# Side-chain changes in a minibinder against a copper-binding protein

The target is a four-helix bundle copper-binding protein from Bacillales, or possibly one domain of it. The site of interest is a helical surface where methionines and histidines lie among charged residues.

Target sequence: MMFPRVHKIVQECGAMCEHMASHFLCMPDARSRIHQIQLLRDCATICETLSCYIARRSVFAKAAANLCAYICEVCGNECAKFADRESQMCSRMCLKCAQECRTFAA

Starting minibinder, 69 residues: DSKEEIKEKLREIIDTLADILDALRALVNLIVKYGSPKAAHEATFEYFLIMKEFFEIQGEIEKIIEALN

Predicted complex (target, then binder):
């Protein structure tokens, strides 16, 4: 009610991306995932920024949402390349978040 | 009218789903605080799986609400 539904989705997607980046960084195969980890951190950062802009009703919220959608799509596509259940979940959540950000920005 | 009553009930369902997700998050935070790193990751991962399903359900409910306009 207080904020549009996308606000919660973006907060949760950002939290997921941050957690999974930290998780993958500590795994034995971290070197094979450097690009994925970098994108997860980028996705986490833009999601946090967008969450702040939505909450403060920034005039830049829609511009940030367009960037967030693009970064989440790139991140989701990278995550899809990895077969583990964590990467597959990240892919689906990032792509869902990208779709919701596009709807919000339209 | 009855369309507005149906839309209000659907919004109440969305609010209830959000409350359940918040309660689950609080539980996971306790596991993170007091559990092992492995338990913390597993609980956090399961939370995100459930969250994804709840957001998809919420999205379908929003489509139904829009169709009633």
């Amino acid at each position: 009610m207080m904020f549009p539904r996308v606000h919660k989705i973006v907060q949760e997607c950002g939290a997921m991306c941050e957690h999974m980046a930290s998780h993958f960084l500590c795994m034995p195969d971290a070197r094979s995932r450097i690009h994925q980890i970098q994108l997860l951190r980028d996705c986490a950062t833009i999601c946090e920024t967008l969450s702040c802009y939505i909450a403060r009703r920034s005039v830049f919220a829609k511009a940030a949402a367009n960037l967030c959608a693009y970064i989440c799509e790139v991140c989701g596509n990278e995550c899809a390349k990895f077969a583990d259940r964590e990467s597959q979940m990240c892919s689906r959540m990032c792509l869902k978040c990208a779709q919701e950000c596009r709807t919000f920005a339209a | 009218d009855s369309k507005e009553e149906i839309k209000e009930k659907l919004r109440e369902i969305i609010d209830t789903l959000a409350d359940i997700l918040d309660a689950l998050r609080a539980l996971v935070n306790l596991i993170v605080k007091y559990g092992s790193p492995k338990a913390a990751h597993e609980a956090t991962f399961e939370y995100f799986l459930i969250m994804k399903e709840f957001f998809e359900i919420q999205g379908e409910i929003e489509k139904i609400i829009e169709a009633l306009n």

All structures and binding effects here come from evaluating computer-built interfaces, and none is measured. Each trial mutates the binder that is best so far, called the current lead.

1. Should we expect a boost from glutamate in place of Arg25 on helix 1, with leucine in place of Phe45, methionine in place of Phe48 and valine in place of Met51 on helix 2? The starting design has no reliable placement on the target, so its contacts are unknown. No, a decline is predicted. The variant's placement is also uncertain, and no single mutation can be blamed.

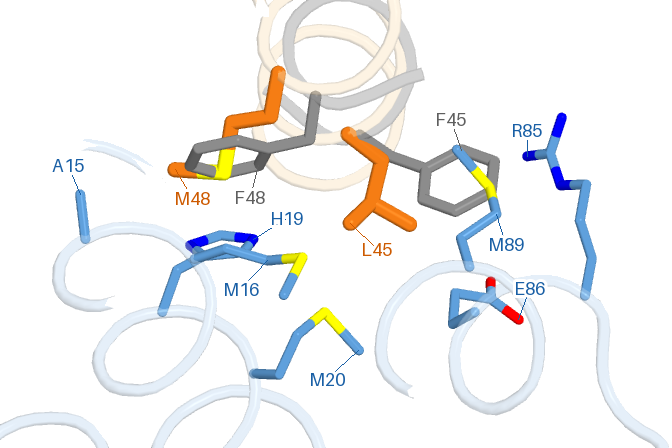
Methionine in place of Phe48 and leucine in place of Phe45, with old side chains gray, new ones orange, and target residues including Met16, Met20 and Met89 blue. Dashes in these pictures mark polar contacts in a single prediction; the text goes by what most predictions agree on, which may be fewer bonds.

2. True or false: with leucine in place of His41 on helix 2, the variant and the current lead bind about equally? False; the variant is predicted to bind worse. Leucine cannot hydrogen-bond as histidine's ring can, but without a dependable structure that explanation is a guess.

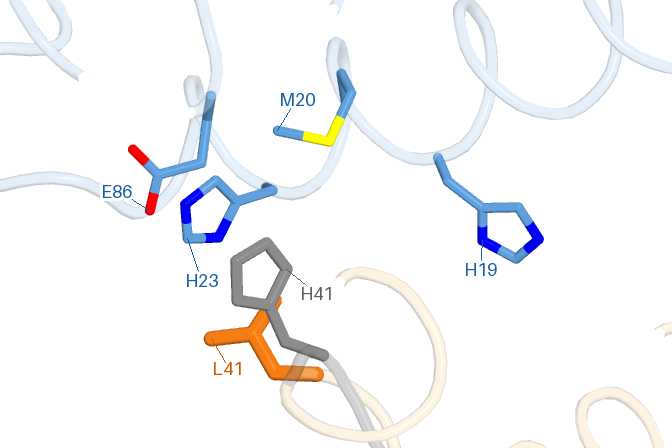
Leucine in place of His41, with target His19, Met20, His23 and Glu86.

3. Would we miss a better binder by skipping a helix 2 variant with arginine in place of Glu46, asparagine in place of Tyr47, methionine in place of Leu49 and glutamate in place of Gly59? No, predicted binding declines. There are no trustworthy contacts to say why.

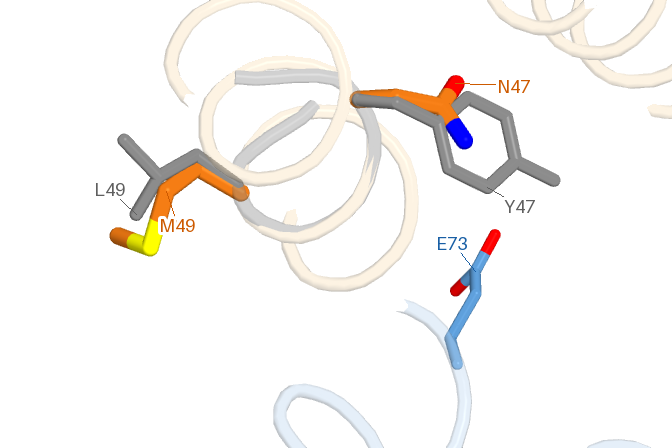
Methionine in place of Leu49 and asparagine in place of Tyr47, with target Glu73 and the old binder overlaid on the new pose.

4. How does valine in place of Thr44, on helix 2, affect the bound state? Its computed stability is about the same. Trading a hydroxyl for a methyl leaves the placement unresolved, and the starting design remains the current lead.

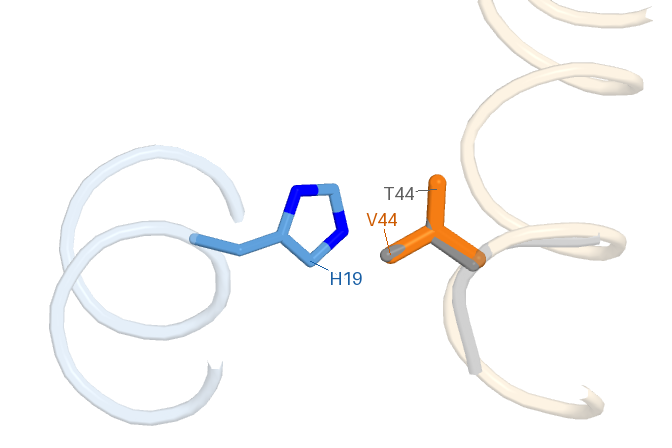
Valine in place of Thr44, with target His19.

5. Does asparagine in place of His41 leave binding better or worse? Worse, by prediction. A smaller polar side chain apparently cannot stand in for histidine here either, though no settled structure shows why.

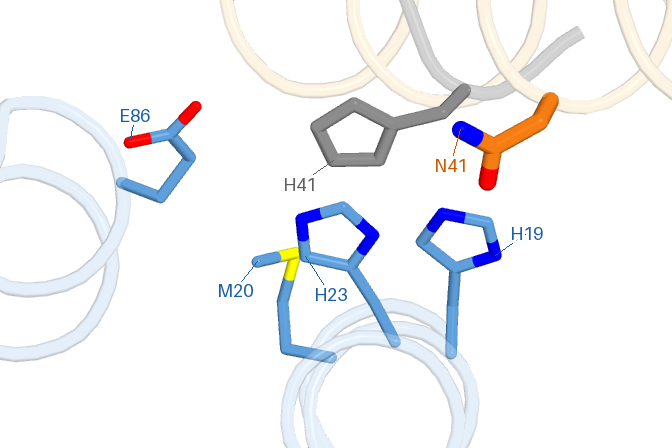
Asparagine in place of His41, with target His19, Met20, His23 and Glu86.

6. Should we expect leucine in place of Phe45, now alone, to boost binding? No, expect a decline. Leucine keeps the hydrophobic character without the ring, but the docking is still too uncertain to interpret.

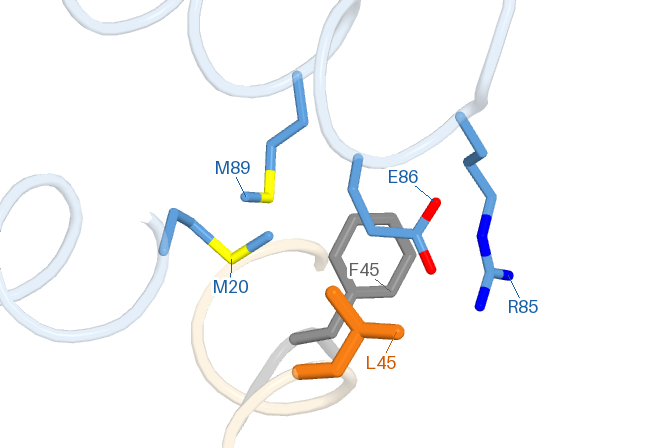
Leucine in place of Phe45, with target Met20, Arg85, Glu86 and Met89.

7. Is it true that valine in place of Lys52, on helix 2, leaves binding about equal? No; predicted binding is far better, and this variant becomes the current lead. The binder now docks convincingly, with Val52 against the target's Arg92 and Met93. A compact hydrophobic group probably suits a spot where lysine would bring positive charge up to an arginine.

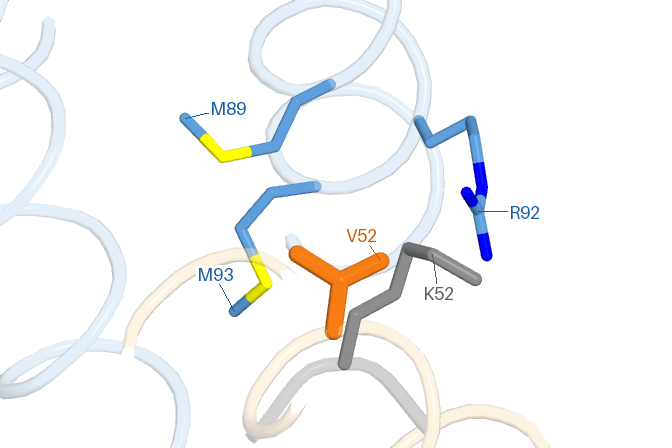
Valine in place of Lys52, with target Met89, Arg92 and Met93.

8. Glu56, on helix 2, forms a salt bridge with the target's Arg92. Would passing over aspartate in place of Glu56 mean missing a better binder? Yes, it is predicted to bind better and is carried forward. The bridge persists, while binder His41 gains hydrogen bonds to target His23 and Glu86. The shorter side chain may seat this version of the helix more favorably, although binder Glu42 now approaches the like-charged Glu86.

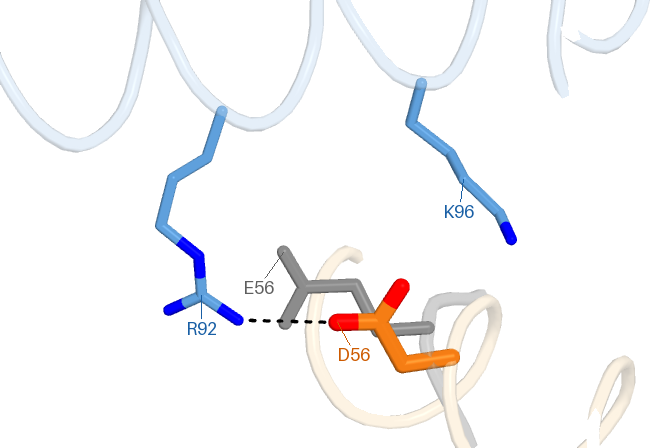
Aspartate in place of Glu56, with target Arg92 and Lys96.

9. Leu49, on helix 2, rests against the target's Met89. What does phenylalanine in place of Leu49 do to the bound state? It is predicted to destabilise it. The ring reaches target Arg85 and Glu86 as well as Met89, but binder His41 loses its hydrogen bonds to target His19 and His23 and its contact with Met20. In this setting, accommodating the ring may cost more than it returns.

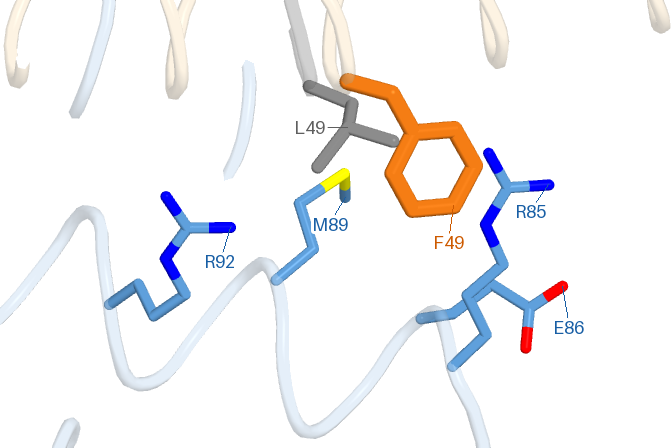
Phenylalanine in place of Leu49, with target Arg85, Glu86 and Met89.

10. Ala18, on helix 1, has no consistent contact with the target. Is binding better or worse with aspartate in place of Ala18? Worse, in the model. Aspartate forms a salt bridge with target Arg5, but binder His41 loses its hydrogen bond to target Glu86, and binder Phe45 leaves target Met20. Those distant losses may outweigh the new charge pair.

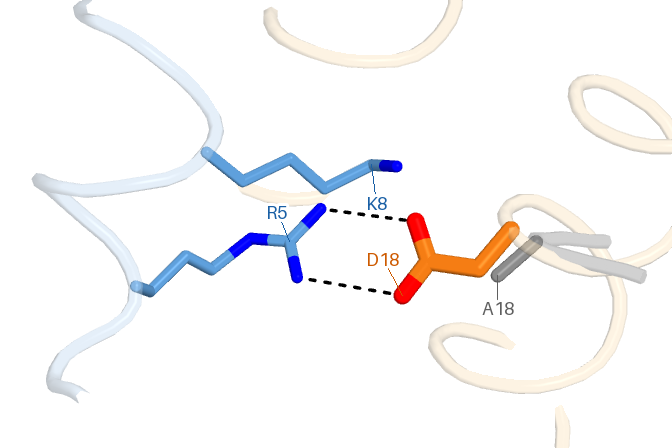
Aspartate in place of Ala18, with target Arg5 and Lys8.

11. On helix 2, Phe48 touches target Ala15, Met16 and Met89, Met51 touches target Glu12 and Met93, and Gly59 grazes target Arg5. Should we expect a boost from tryptophan in place of Phe48, phenylalanine in place of Leu49, histidine in place of Met51 and tyrosine in place of Gly59? No, expect a large decline. Tryptophan spreads further and hydrogen-bonds to target Glu12, positions 49 and 51 keep their partners, and tyrosine finds no steady one. Crowding is plausible, but the contacts single out no cause.

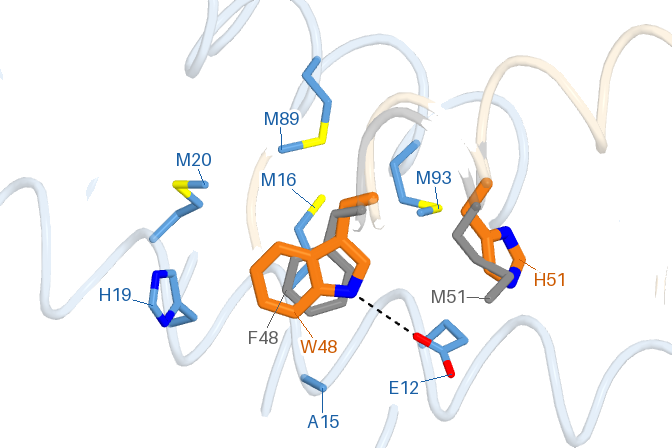
Tryptophan in place of Phe48 and histidine in place of Met51, with target Glu12, Met16, Met89 and Met93.

12. True or false: methionine in place of Phe48, the ring lying on target Ala15, Met16 and Met89, binds about as well as the current lead? False; computed binding is worse. Both target methionines stay in contact, but Ala15 is lost. A flexible chain probably fills this space less well than a flat ring.

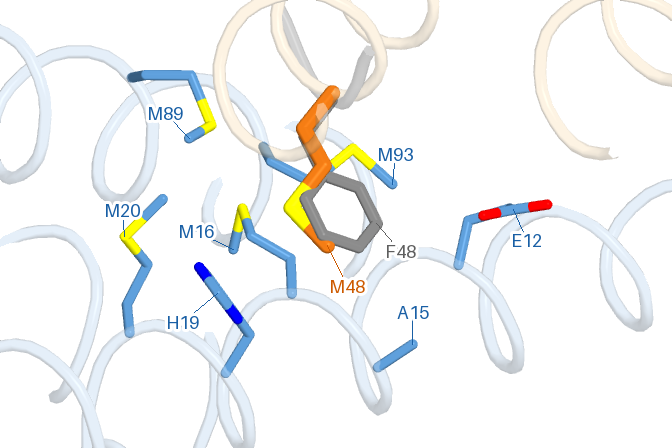
Methionine in place of Phe48, with target Ala15, Met16 and Met89.

13. Binder His41 hydrogen-bonds to target His19, His23 and Glu86, while binder Phe45 lies against target Met20, Arg85, Glu86 and Met89. Would we miss a better binder by dropping the combination of aspartate in place of His41, threonine in place of Phe45, alanine in place of Met51 and glutamate in place of Asp56? No, predicted binding is about the same, and the current lead stays. Asp41 and Thr45 hydrogen-bond to target His23 and His19 respectively, Ala51 only brushes target Glu12 and Met93, and Glu56 still pairs with target Arg92. New polar contacts, including binder Asp22 with target Lys8, may offset the lost packing.

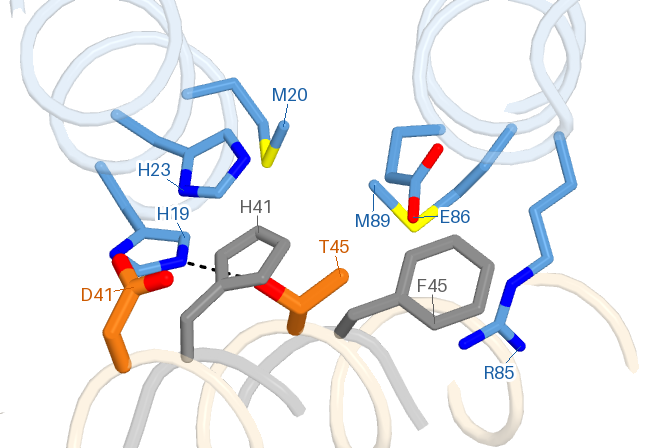
Aspartate in place of His41 and threonine in place of Phe45, with target His19, Met20, His23 and Glu86.

14. Glu62, late in helix 2, lies against target Arg5 and forms a salt bridge with it. How does the bound state respond to tryptophan in place of Glu62? The modelled complex is destabilised. Tryptophan still touches the arginine but cannot pair with its charge, a likely cost, and binder His41 loses hydrogen bonds to target His23 and Glu86.

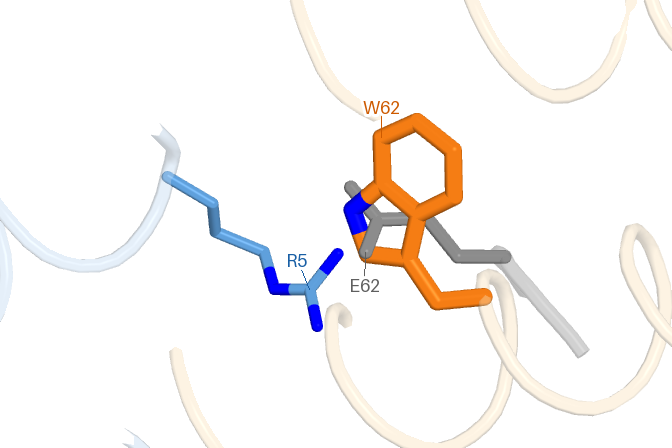
Tryptophan in place of Glu62, with target Arg5.

15. Phe55, on helix 2, nestles among the target's Lys8, Ile9, Glu12 and Met93. With proline in place of Phe55, does the binder hold the target more or less tightly than the current lead does? Far less tightly, by prediction. Of those partners proline keeps only Ile9, adding a backbone hydrogen bond to target Arg5. Losing the ring probably leaves a gap, and proline may also distort the helix.

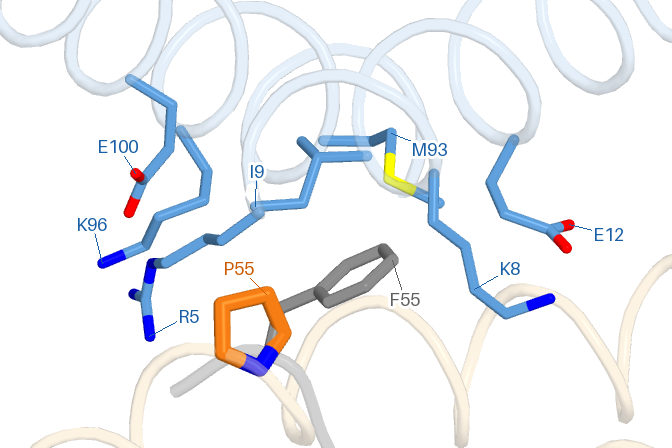
Proline in place of Phe55, with target Arg5, Lys8, Ile9, Glu12 and Met93.

16. In the current lead, Ala18 has no steady partner, Phe45 and Leu49 share target Met89, and Asp56 pairs with target Arg92. Should we expect a boost from aspartate in place of Ala18, threonine in place of Phe45, phenylalanine in place of Leu49 and glutamate in place of Asp56? Yes, a boost is predicted, and all four are carried forward. Asp18 bridges to target Arg5 and Lys8, Thr45 hydrogen-bonds to target His19, Phe49 covers target Arg85, Glu86 and Met89, and Glu56 keeps the salt bridge. Asp18 and Phe49 each fare worse alone, so context seems to matter. Perhaps the small threonine makes room for a ring one turn away.

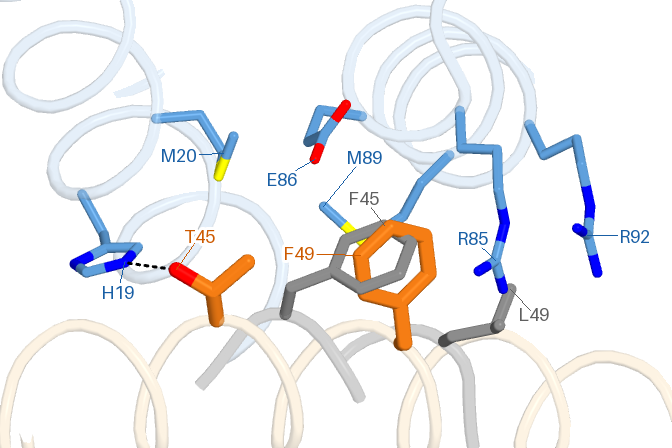
Threonine in place of Phe45 and phenylalanine in place of Leu49, with target His19, Arg85, Glu86 and Met89.

17. Phe48 now touches target Ala15, Met16, His19 and Met89. Would leaving out alanine in place of Phe48 cost us a better binder? No, modelled binding declines. Alanine reaches only Met89, again suggesting that phenylalanine helps by spanning this patch.

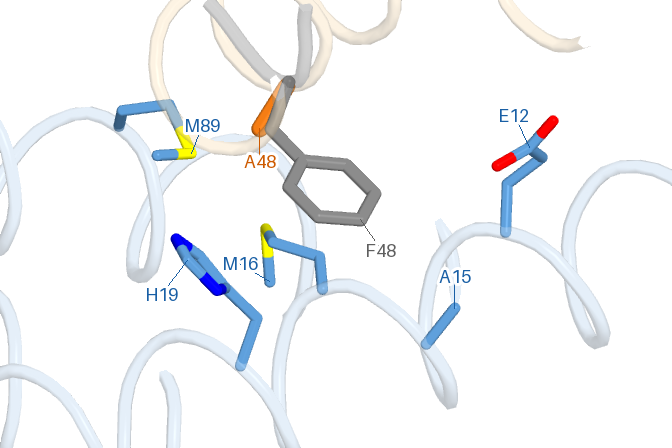
Alanine in place of Phe48, with target Ala15, Met16, His19 and Met89.

18. Phe49 lies across target Arg85, Glu86 and Met89. What becomes of the bound state with aspartate in place of Phe49? It is predicted to be greatly destabilised. Aspartate gains a salt bridge with Arg85, but the ring's packing disappears, as does binder Thr45's hydrogen bond to target His19. The charge pair probably cannot repay the lost nonpolar contact.

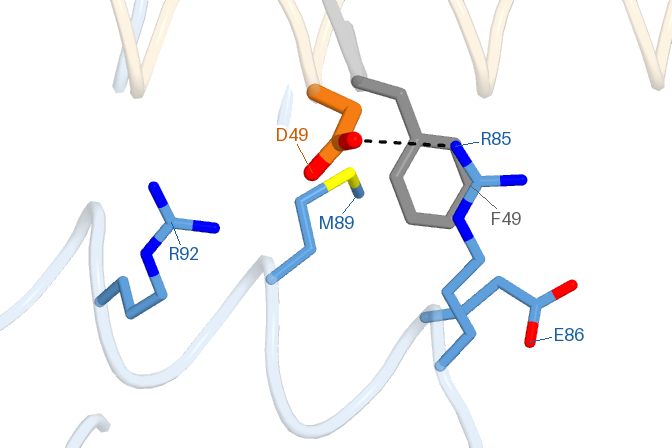
Aspartate in place of Phe49, with target Arg85, Glu86 and Met89.

19. Binder Thr45 bonds to target His19, Phe49 and Met51 cover patches around target Met89 and Met93, and Glu56 pairs with target Arg92. Is binding better or worse with aspartate in place of Thr45, tyrosine in place of Phe49, arginine in place of Met51 and proline in place of Glu56? Far worse, as computed, and the binder no longer has a reliable placement. New charges at the interface and a proline within the helix could each contribute, but their effects cannot be separated.

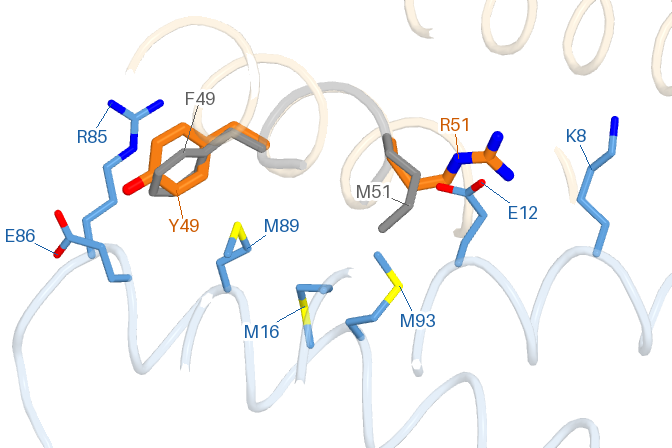
Tyrosine in place of Phe49 and arginine in place of Met51, with target Glu12, Arg85, Met89 and Met93.

The best design overall comes from trial 16 and is predicted to bind far better than the start. It carries Asp18, Thr45, Phe49 and Val52, with position 56 back at its original glutamate.

Final sequence: DSKEEIKEKLREIIDTLDDILDALRALVNLIVKYGSPKAAHEATTEYFFIMVEFFEIQGEIEKIIEALN

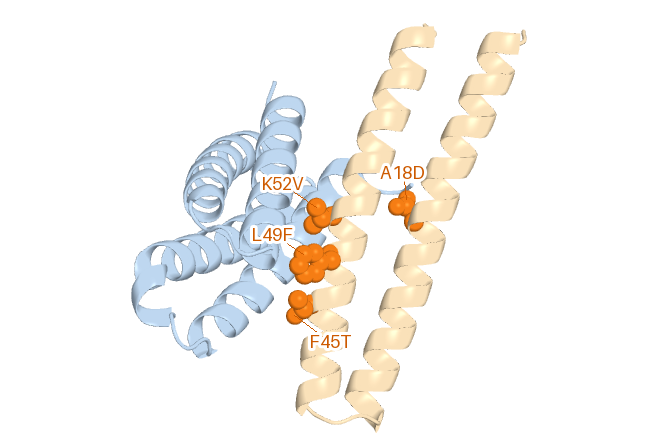
The whole final complex, with the target pale blue, the binder pale orange and side chains that differ from the start as orange spheres.

What, then, does this target want? The predictions favor a hydrophobic stripe along the binder's helix 2, laid over target Met16, Met89 and Met93. That means a compact valine at position 52, phenylalanines at 48 and 55, and a nonpolar residue at 49. Phenylalanine is favored at 49 only in the combination with Asp18, Thr45 and Glu56.

Around the stripe, the predictions favor acids facing the target's basic residues: binder position 56 toward target Arg92, position 62 toward target Arg5 and, in that same combination, position 18 toward target Arg5 and Lys8. Binder His41 and Thr45 supply hydrogen bonds to target His23 and His19. The predictions discourage lysine at 52, smaller side chains at 48, proline within helix 2, several bulky additions at once, and trading broad packing for a lone salt bridge.